# A minibinder against a plasmid stabilization protein

The binder covers a mostly helical surface of a plasmid stabilization protein from the Rhizobium/Agrobacterium group. A tryptophan and several aliphatic side chains lie there among acidic residues.

Target sequence: MLSIVRTDRADEDLIEIWSYIAIENVVAADRVLDAIEARWQHLARHPYSGVARDDISPGIRHLVSGEYLTLYRLTGGAVEIIRVLHGRRKISSQVVF

Starting binder: MLEEFGKIIREQKKEARQYMRNPGAALRFLDNLERPVDEAPSKSEEERKRMLKKIAEKLEILGIIFEKAKKELEEEEKKSQ

Computed backbone of the complex, before any changes:
Amino acid sequence: MLSIVRTDRADEDLIEIWSYIAIENVVAADRVLDAIEARWQHLARHPYSGVARDDISPGIRHLVSGEYLTLYRLTGGAVEIIRVLHGRRKISSQVVF
Amino acid sequence: MLEEFGKIIREQKKEARQYMRNPGAALRFLDNLERPVDEAPSKSEEERKRMLKKIAEKLEILGIIFEKAKKELEEEEKKSQ
Repeated sequence: MLSIVRTDRADEDLIEIWSYIAIENVVAADRVLDAIEARWQHLARHPYSGVARDDISPGIRHLVSGEYLTLYRLTGGAVEIIRVLHGRRKISSQVVF
Repeated sequence: MLEEFGKIIREQKKEARQYMRNPGAALRFLDNLERPVDEAPSKSEEERKRMLKKIAEKLEILGIIFEKAKKELEEEEKKSQ
């Protein structure tokens, strides 16, 4: 079972998502974050269950949670969460990094 | 100015605990702001100004969220009476 490591940018993504929803409905915002983070616990047990996205950058994978994508990679026995993006956004290396 | 942001963050943490049913996300939001506030003295003057401006904007957003949570709590208390 791998550890989950969040980058500063992934934390900023989560906060932005939460704050955007929470202005309208705090309970809904909390539920969205809980759902996203619950999928990360799945990655801790099944790190290759996401989809390879080498088209974005080598080693990048994604996992869908509702309308959101978690972009992650596997580093040194950990799942490193890189970004959390709205699933319909155009994704390029420039957006990710 | 740095001490002022630190005080605001601590006050908003108290508000989150007091007014929100689940303060966890708000507390993480505020914890993430504490790091750049603590690191600001080691930055250049230009970097510090940009960083502090971003922090102020995020605290303003939280203020809006807390005001809504406070109003919702007050409405619930009226209905439960």

The structures and binding outcomes here are all predictions, with no measured affinities behind them. Each candidate is made from, and compared with, the working design, meaning the best so far.

## The surface around target I15 and W18

Binder I65, in helix 3, rests against target W18, S19, A22 and I23. What does I to W at position 65 do?

Prediction: The candidate is less likely to bind, by the model, and cannot be placed reliably on the target. The indole is probably too bulky here.

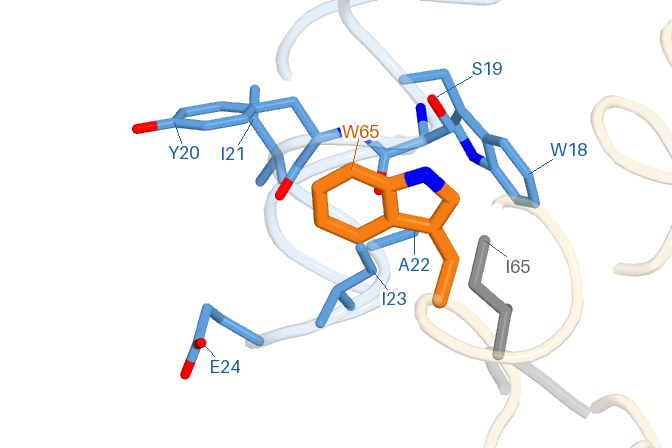
I to W at position 65, overlaid on the earlier pose, with the old side chain gray, the new one orange and target residues W18 through E24 blue. Throughout, dashed lines are the polar contacts of just the one model drawn; a bond that most other predictions lack is treated as absent in the text.

Binder N32, in helix 2, touches target I15. How does N to I at position 32 fare?

Prediction: It is far superior by the score and becomes the working design. I32 meets target D11 and I15, binder F29 gains target L14 and L33, and binder L33 reaches target I15. A nonpolar side chain seems to seat this helix more snugly.

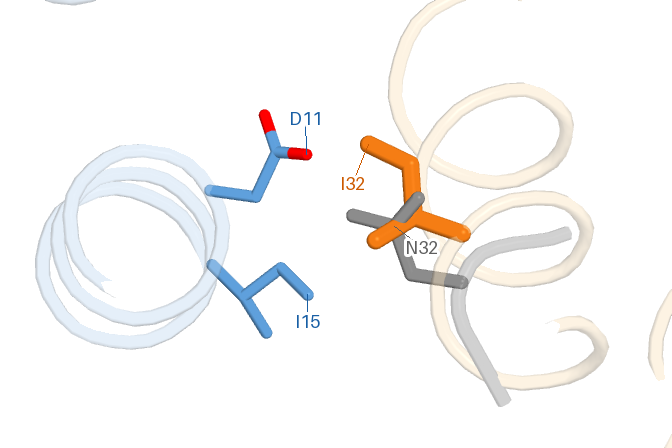
N to I at position 32, beside target D11 and I15.

Binder F29, in helix 2, now contacts target L14, I15, W18 and L33. What follows from F to L at position 29?

Prediction: Binding is far less likely, by the model. L29 keeps only target I15 and W18, although binder A26 gains contact with that tryptophan. Leucine apparently cannot span the patch that the ring covers.

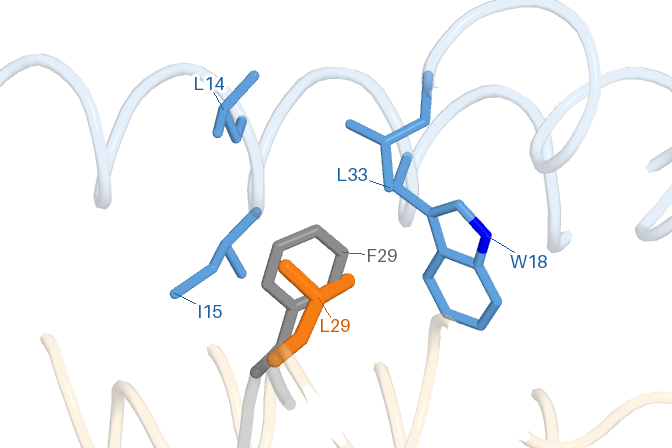
F to L at position 29, with target L14, I15, W18 and L33.

## Helix 3 and the start of helix 2

Binder K58, in helix 3, lies against target I15. What about K to T at position 58?

Prediction: This swap is superior by the score and is carried forward. T58 still touches target I15. Binder K54 moves its salt bridge from target E12 to E16, while binder R50 pairs with target E12, near the like-charged R9. The shorter, neutral residue may let neighboring charges rearrange.

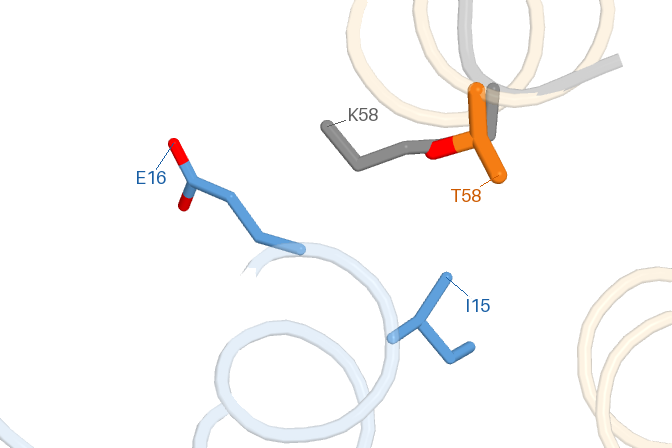
K to T at position 58, near target I15 and E16.

Binder loop residue N22 grazes target D30, and K54 in helix 3 pairs with target E16. What happens with N to V at position 22 plus K to T at position 54?

Prediction: The pair is inferior by the score. V22 stays marginal, T54 touches target E12 in place of the salt bridge, and binder I61 and I65 lose target Y20 and S19, respectively. The lost bridge may matter, but neither swap is tested alone.

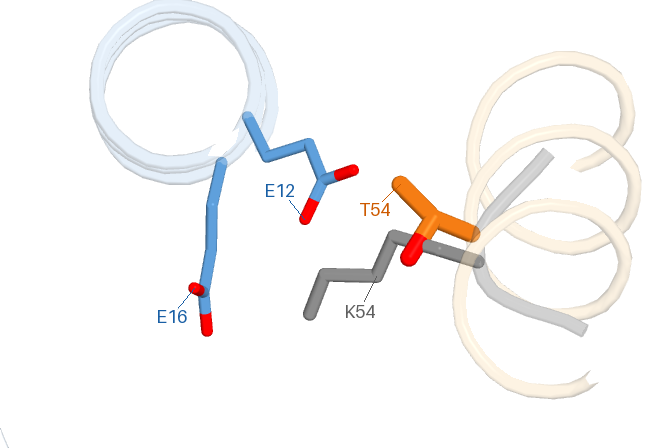
K to T at position 54, with target E12 and E16.

Binder A26, in helix 2, only brushes target W18. How does A to P at position 26 compare?

Prediction: It is about level by the score, so alanine stays. P26 leans on target W18, but binder M20 and L62 lose that residue and binder F29 loses target L14. The gain and losses plausibly cancel.

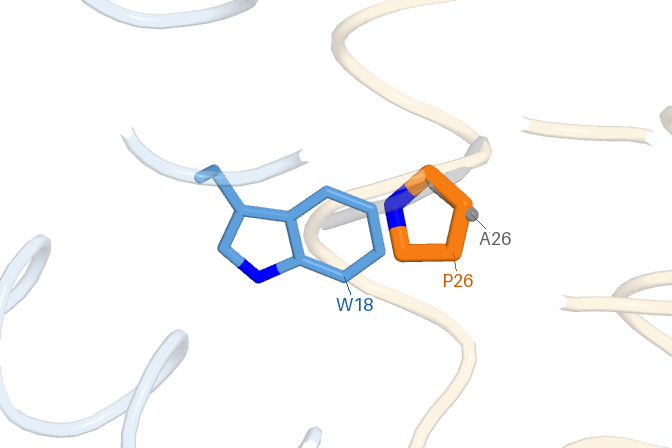
A to P at position 26, beside target W18.

Binder N22 has only faint contact with target D30. What comes of N to E at position 22?

Prediction: By the model, binding is about as likely, and the swap is not kept. E22 scarcely reaches target D30 either, which may explain why its charge matters little.

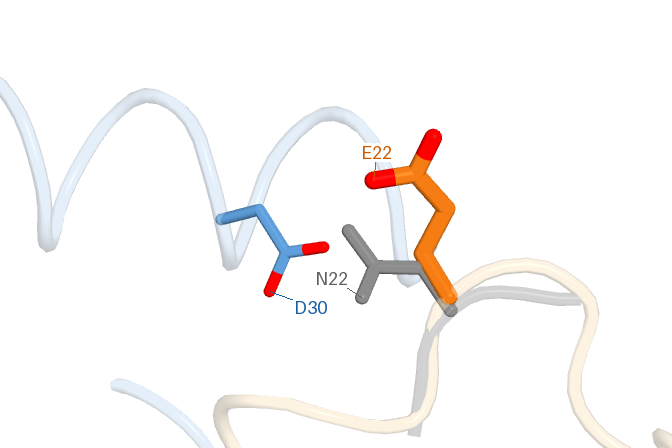
N to E at position 22, near target D30.

## The hydrophobic center and its rim

In helix 2, binder A25 touches target W18, while F29 spans target L14, I15, W18 and L33. What results from A to F at position 25 together with F to L at position 29?

Prediction: The candidate is far inferior by the score. F25 reaches target W18, D30, L33 and D34, but L29 holds only target I15 and W18, and binder K54 loses its salt bridge. Given the result for L29 alone, the new ring apparently cannot replace the old one.

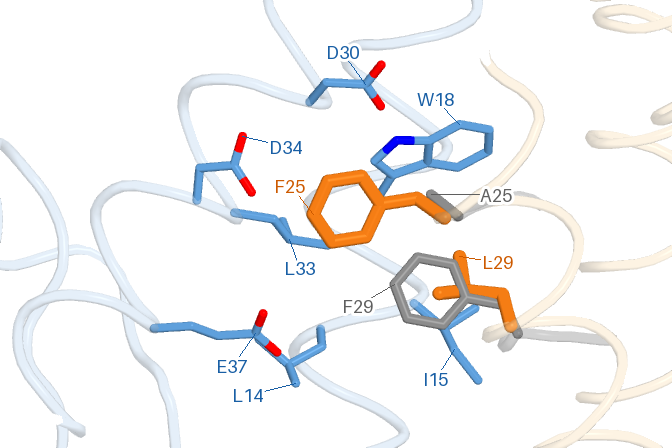
A to F at position 25 and F to L at position 29, with target L14, I15, W18, D30, L33 and D34.

Binder I61, in helix 3, sits against target S19, Y20 and I23. What does I to L at position 61 do?

Prediction: The score hardly moves, and isoleucine stays. L61 meets the same residues, as might be expected from its similar size and chemistry.

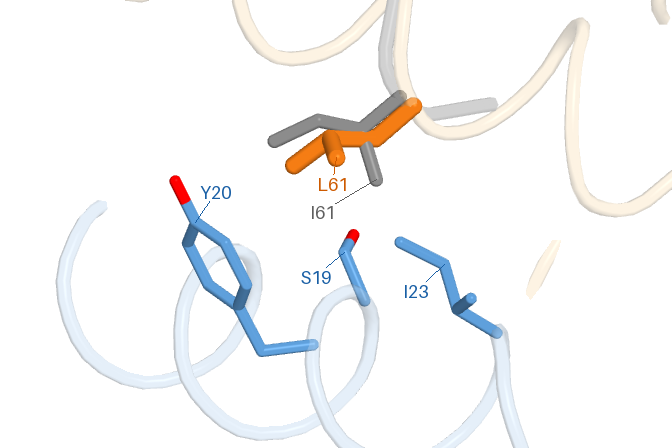
I to L at position 61, with target S19, Y20 and I23.

Binder F29 covers target L14, I15, W18 and L33. How does F to N at position 29 fare?

Prediction: By the model, this candidate is far less likely to bind. N29 retains only target I15, and binder R28 loses its salt bridge to target E37. A small polar amide probably leaves the nonpolar patch poorly covered.

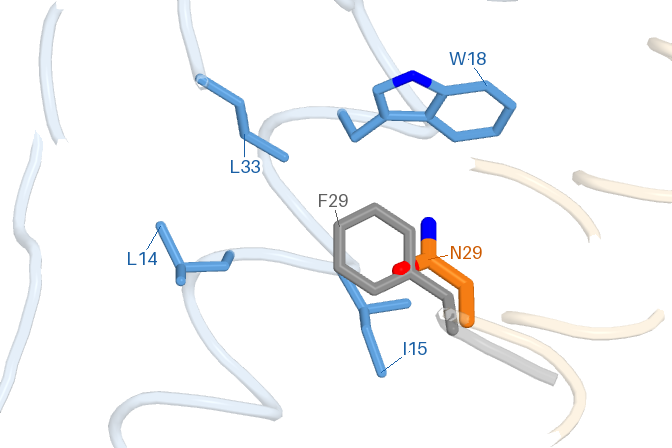
F to N at position 29, with target L14, I15, W18 and L33.

The binder's own L33, in helix 2, contacts target I15. What follows from L to S at position 33?

Prediction: The result is far inferior by the score, and no dependable bound arrangement emerges. The leucine may both cover target I15 and brace the binder's helices, tasks unsuited to serine.

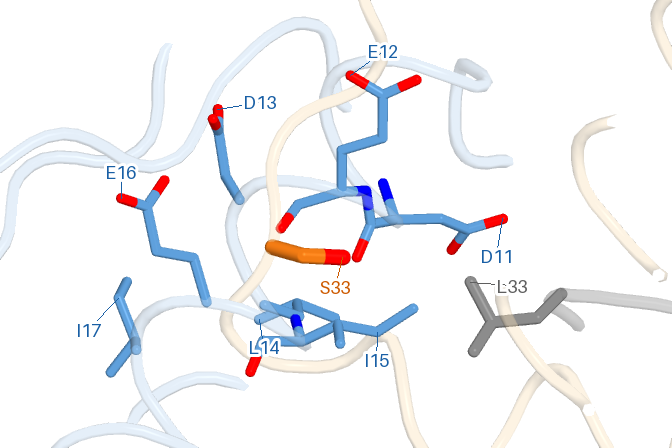
L to S at position 33, overlaid on the earlier pose beside target D11 through I17.

Binder I61 touches target S19, Y20 and I23. What about I to R at position 61?

Prediction: It is about as likely to bind, by the model, and is not adopted. R61 keeps those contacts and adds hydrogen bonds to target S19 and Y20. The cost of taking its charge out of water may offset them.

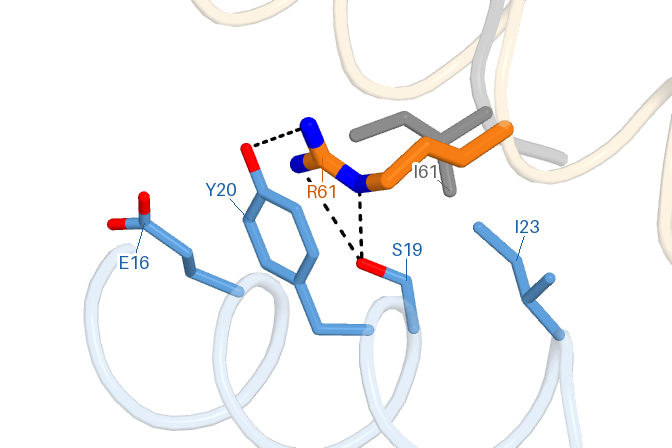
I to R at position 61, with target E16, S19, Y20 and I23.

Binder A25 rests on target W18. What does A to F at position 25 do alone?

Prediction: The designs are comparable by the score, so A25 remains. F25 adds target D30, L33 and D34 without evident benefit. This points to L29 as the liability in the earlier pairing.

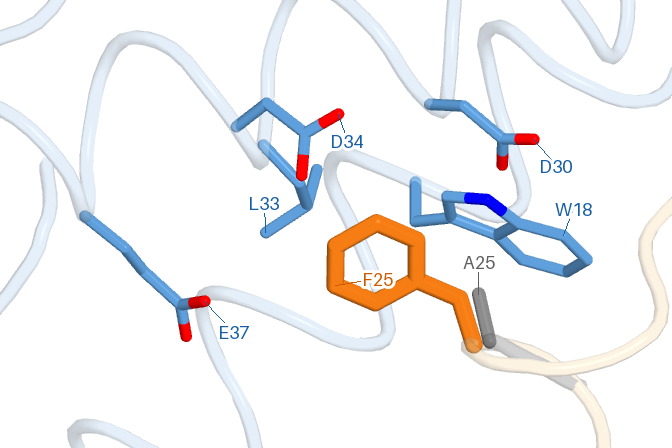
A to F at position 25, with target W18, D30, L33, D34 and E37.

## The flanks of the site

In the binder's loops, N22 skims target D30 and K43 forms a salt bridge with target D8. What happens with N to D at position 22 plus K to R at position 43?

Prediction: Little changes by the score, and neither swap is kept. R43 preserves the bridge. D22 brings a negative charge near target D30, perhaps too peripherally to matter.

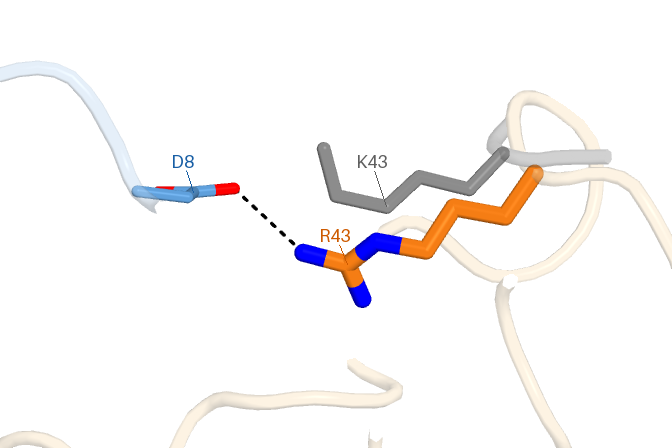
K to R at position 43, beside target D8.

Binder I61 still lies on target S19, Y20 and I23. How does I to F at position 61 compare?

Prediction: Binding is less likely, by the model. F61 touches the same residues and binder I64 gains target I23, so the contacts do not explain the decline.

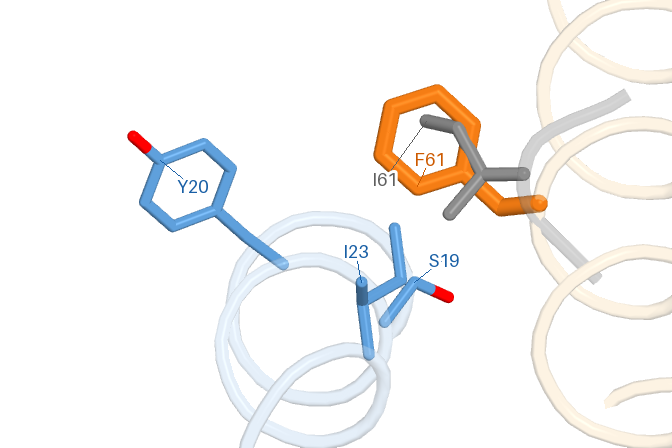
I to F at position 61, with target S19, Y20 and I23.

Binder P36, in helix 2, makes no lasting contact with the target, while K54 pairs with target E16. What results from P to W at position 36 plus K to F at position 54?

Prediction: The candidate is more likely to bind, by the model, and both swaps are kept. W36 hydrogen-bonds to target D8 and lies across D8, D11, E12 and I15; F54 meets target E12, I15 and E16. Binder I32 loses target I15, binder R35 loses a salt bridge to target D11, and binder E39 nears the like-charged target D8. The rings may bury more surface, and removing proline may steady the helix, but neither swap can be credited alone.

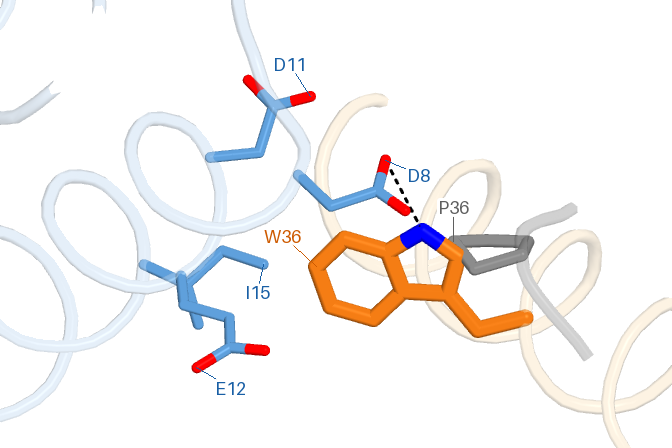
P to W at position 36, with target D8, D11, E12 and I15.

## The whole interface

The best design overall carries I32, W36, F54 and T58. It is far superior to the start by the score, and its interface is predicted with confidence.

Final binder: MLEEFGKIIREQKKEARQYMRNPGAALRFLDILERWVDEAPSKSEEERKRMLKFIAETLEILGIIFEKAKKELEEEEKKSQ

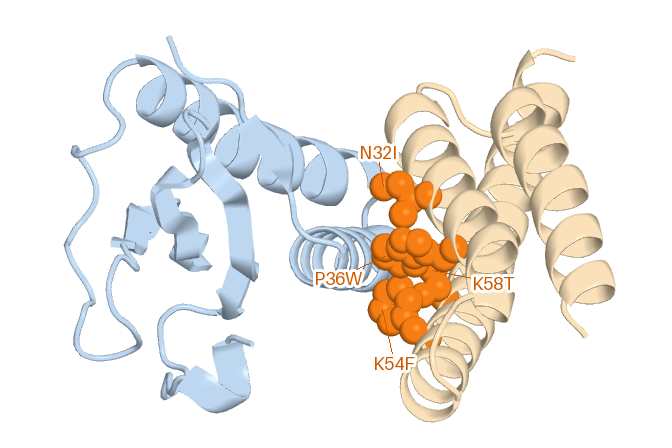
The final complex, with the target pale blue, the binder pale orange and side chains that differ from the start as orange spheres.

The predictions favor close nonpolar cover of target I15 and W18. On binder helix 2, that means phenylalanine at 29, isoleucine at 32 and leucine at 33. On helix 3, they favor threonine over lysine at 58 and isoleucine over tryptophan at 65. Tryptophan at 36 and phenylalanine at 54 are favored as a pair, covering target I15 and its acidic neighbors.

Binder position 61 accepts isoleucine, leucine or arginine, position 22 tolerates an acidic residue, and added contacts at 25 or 26 bring no predicted gain. The swaps to avoid are smaller side chains at 29, serine at 33, and the aromatic rings tried at 61 and 65.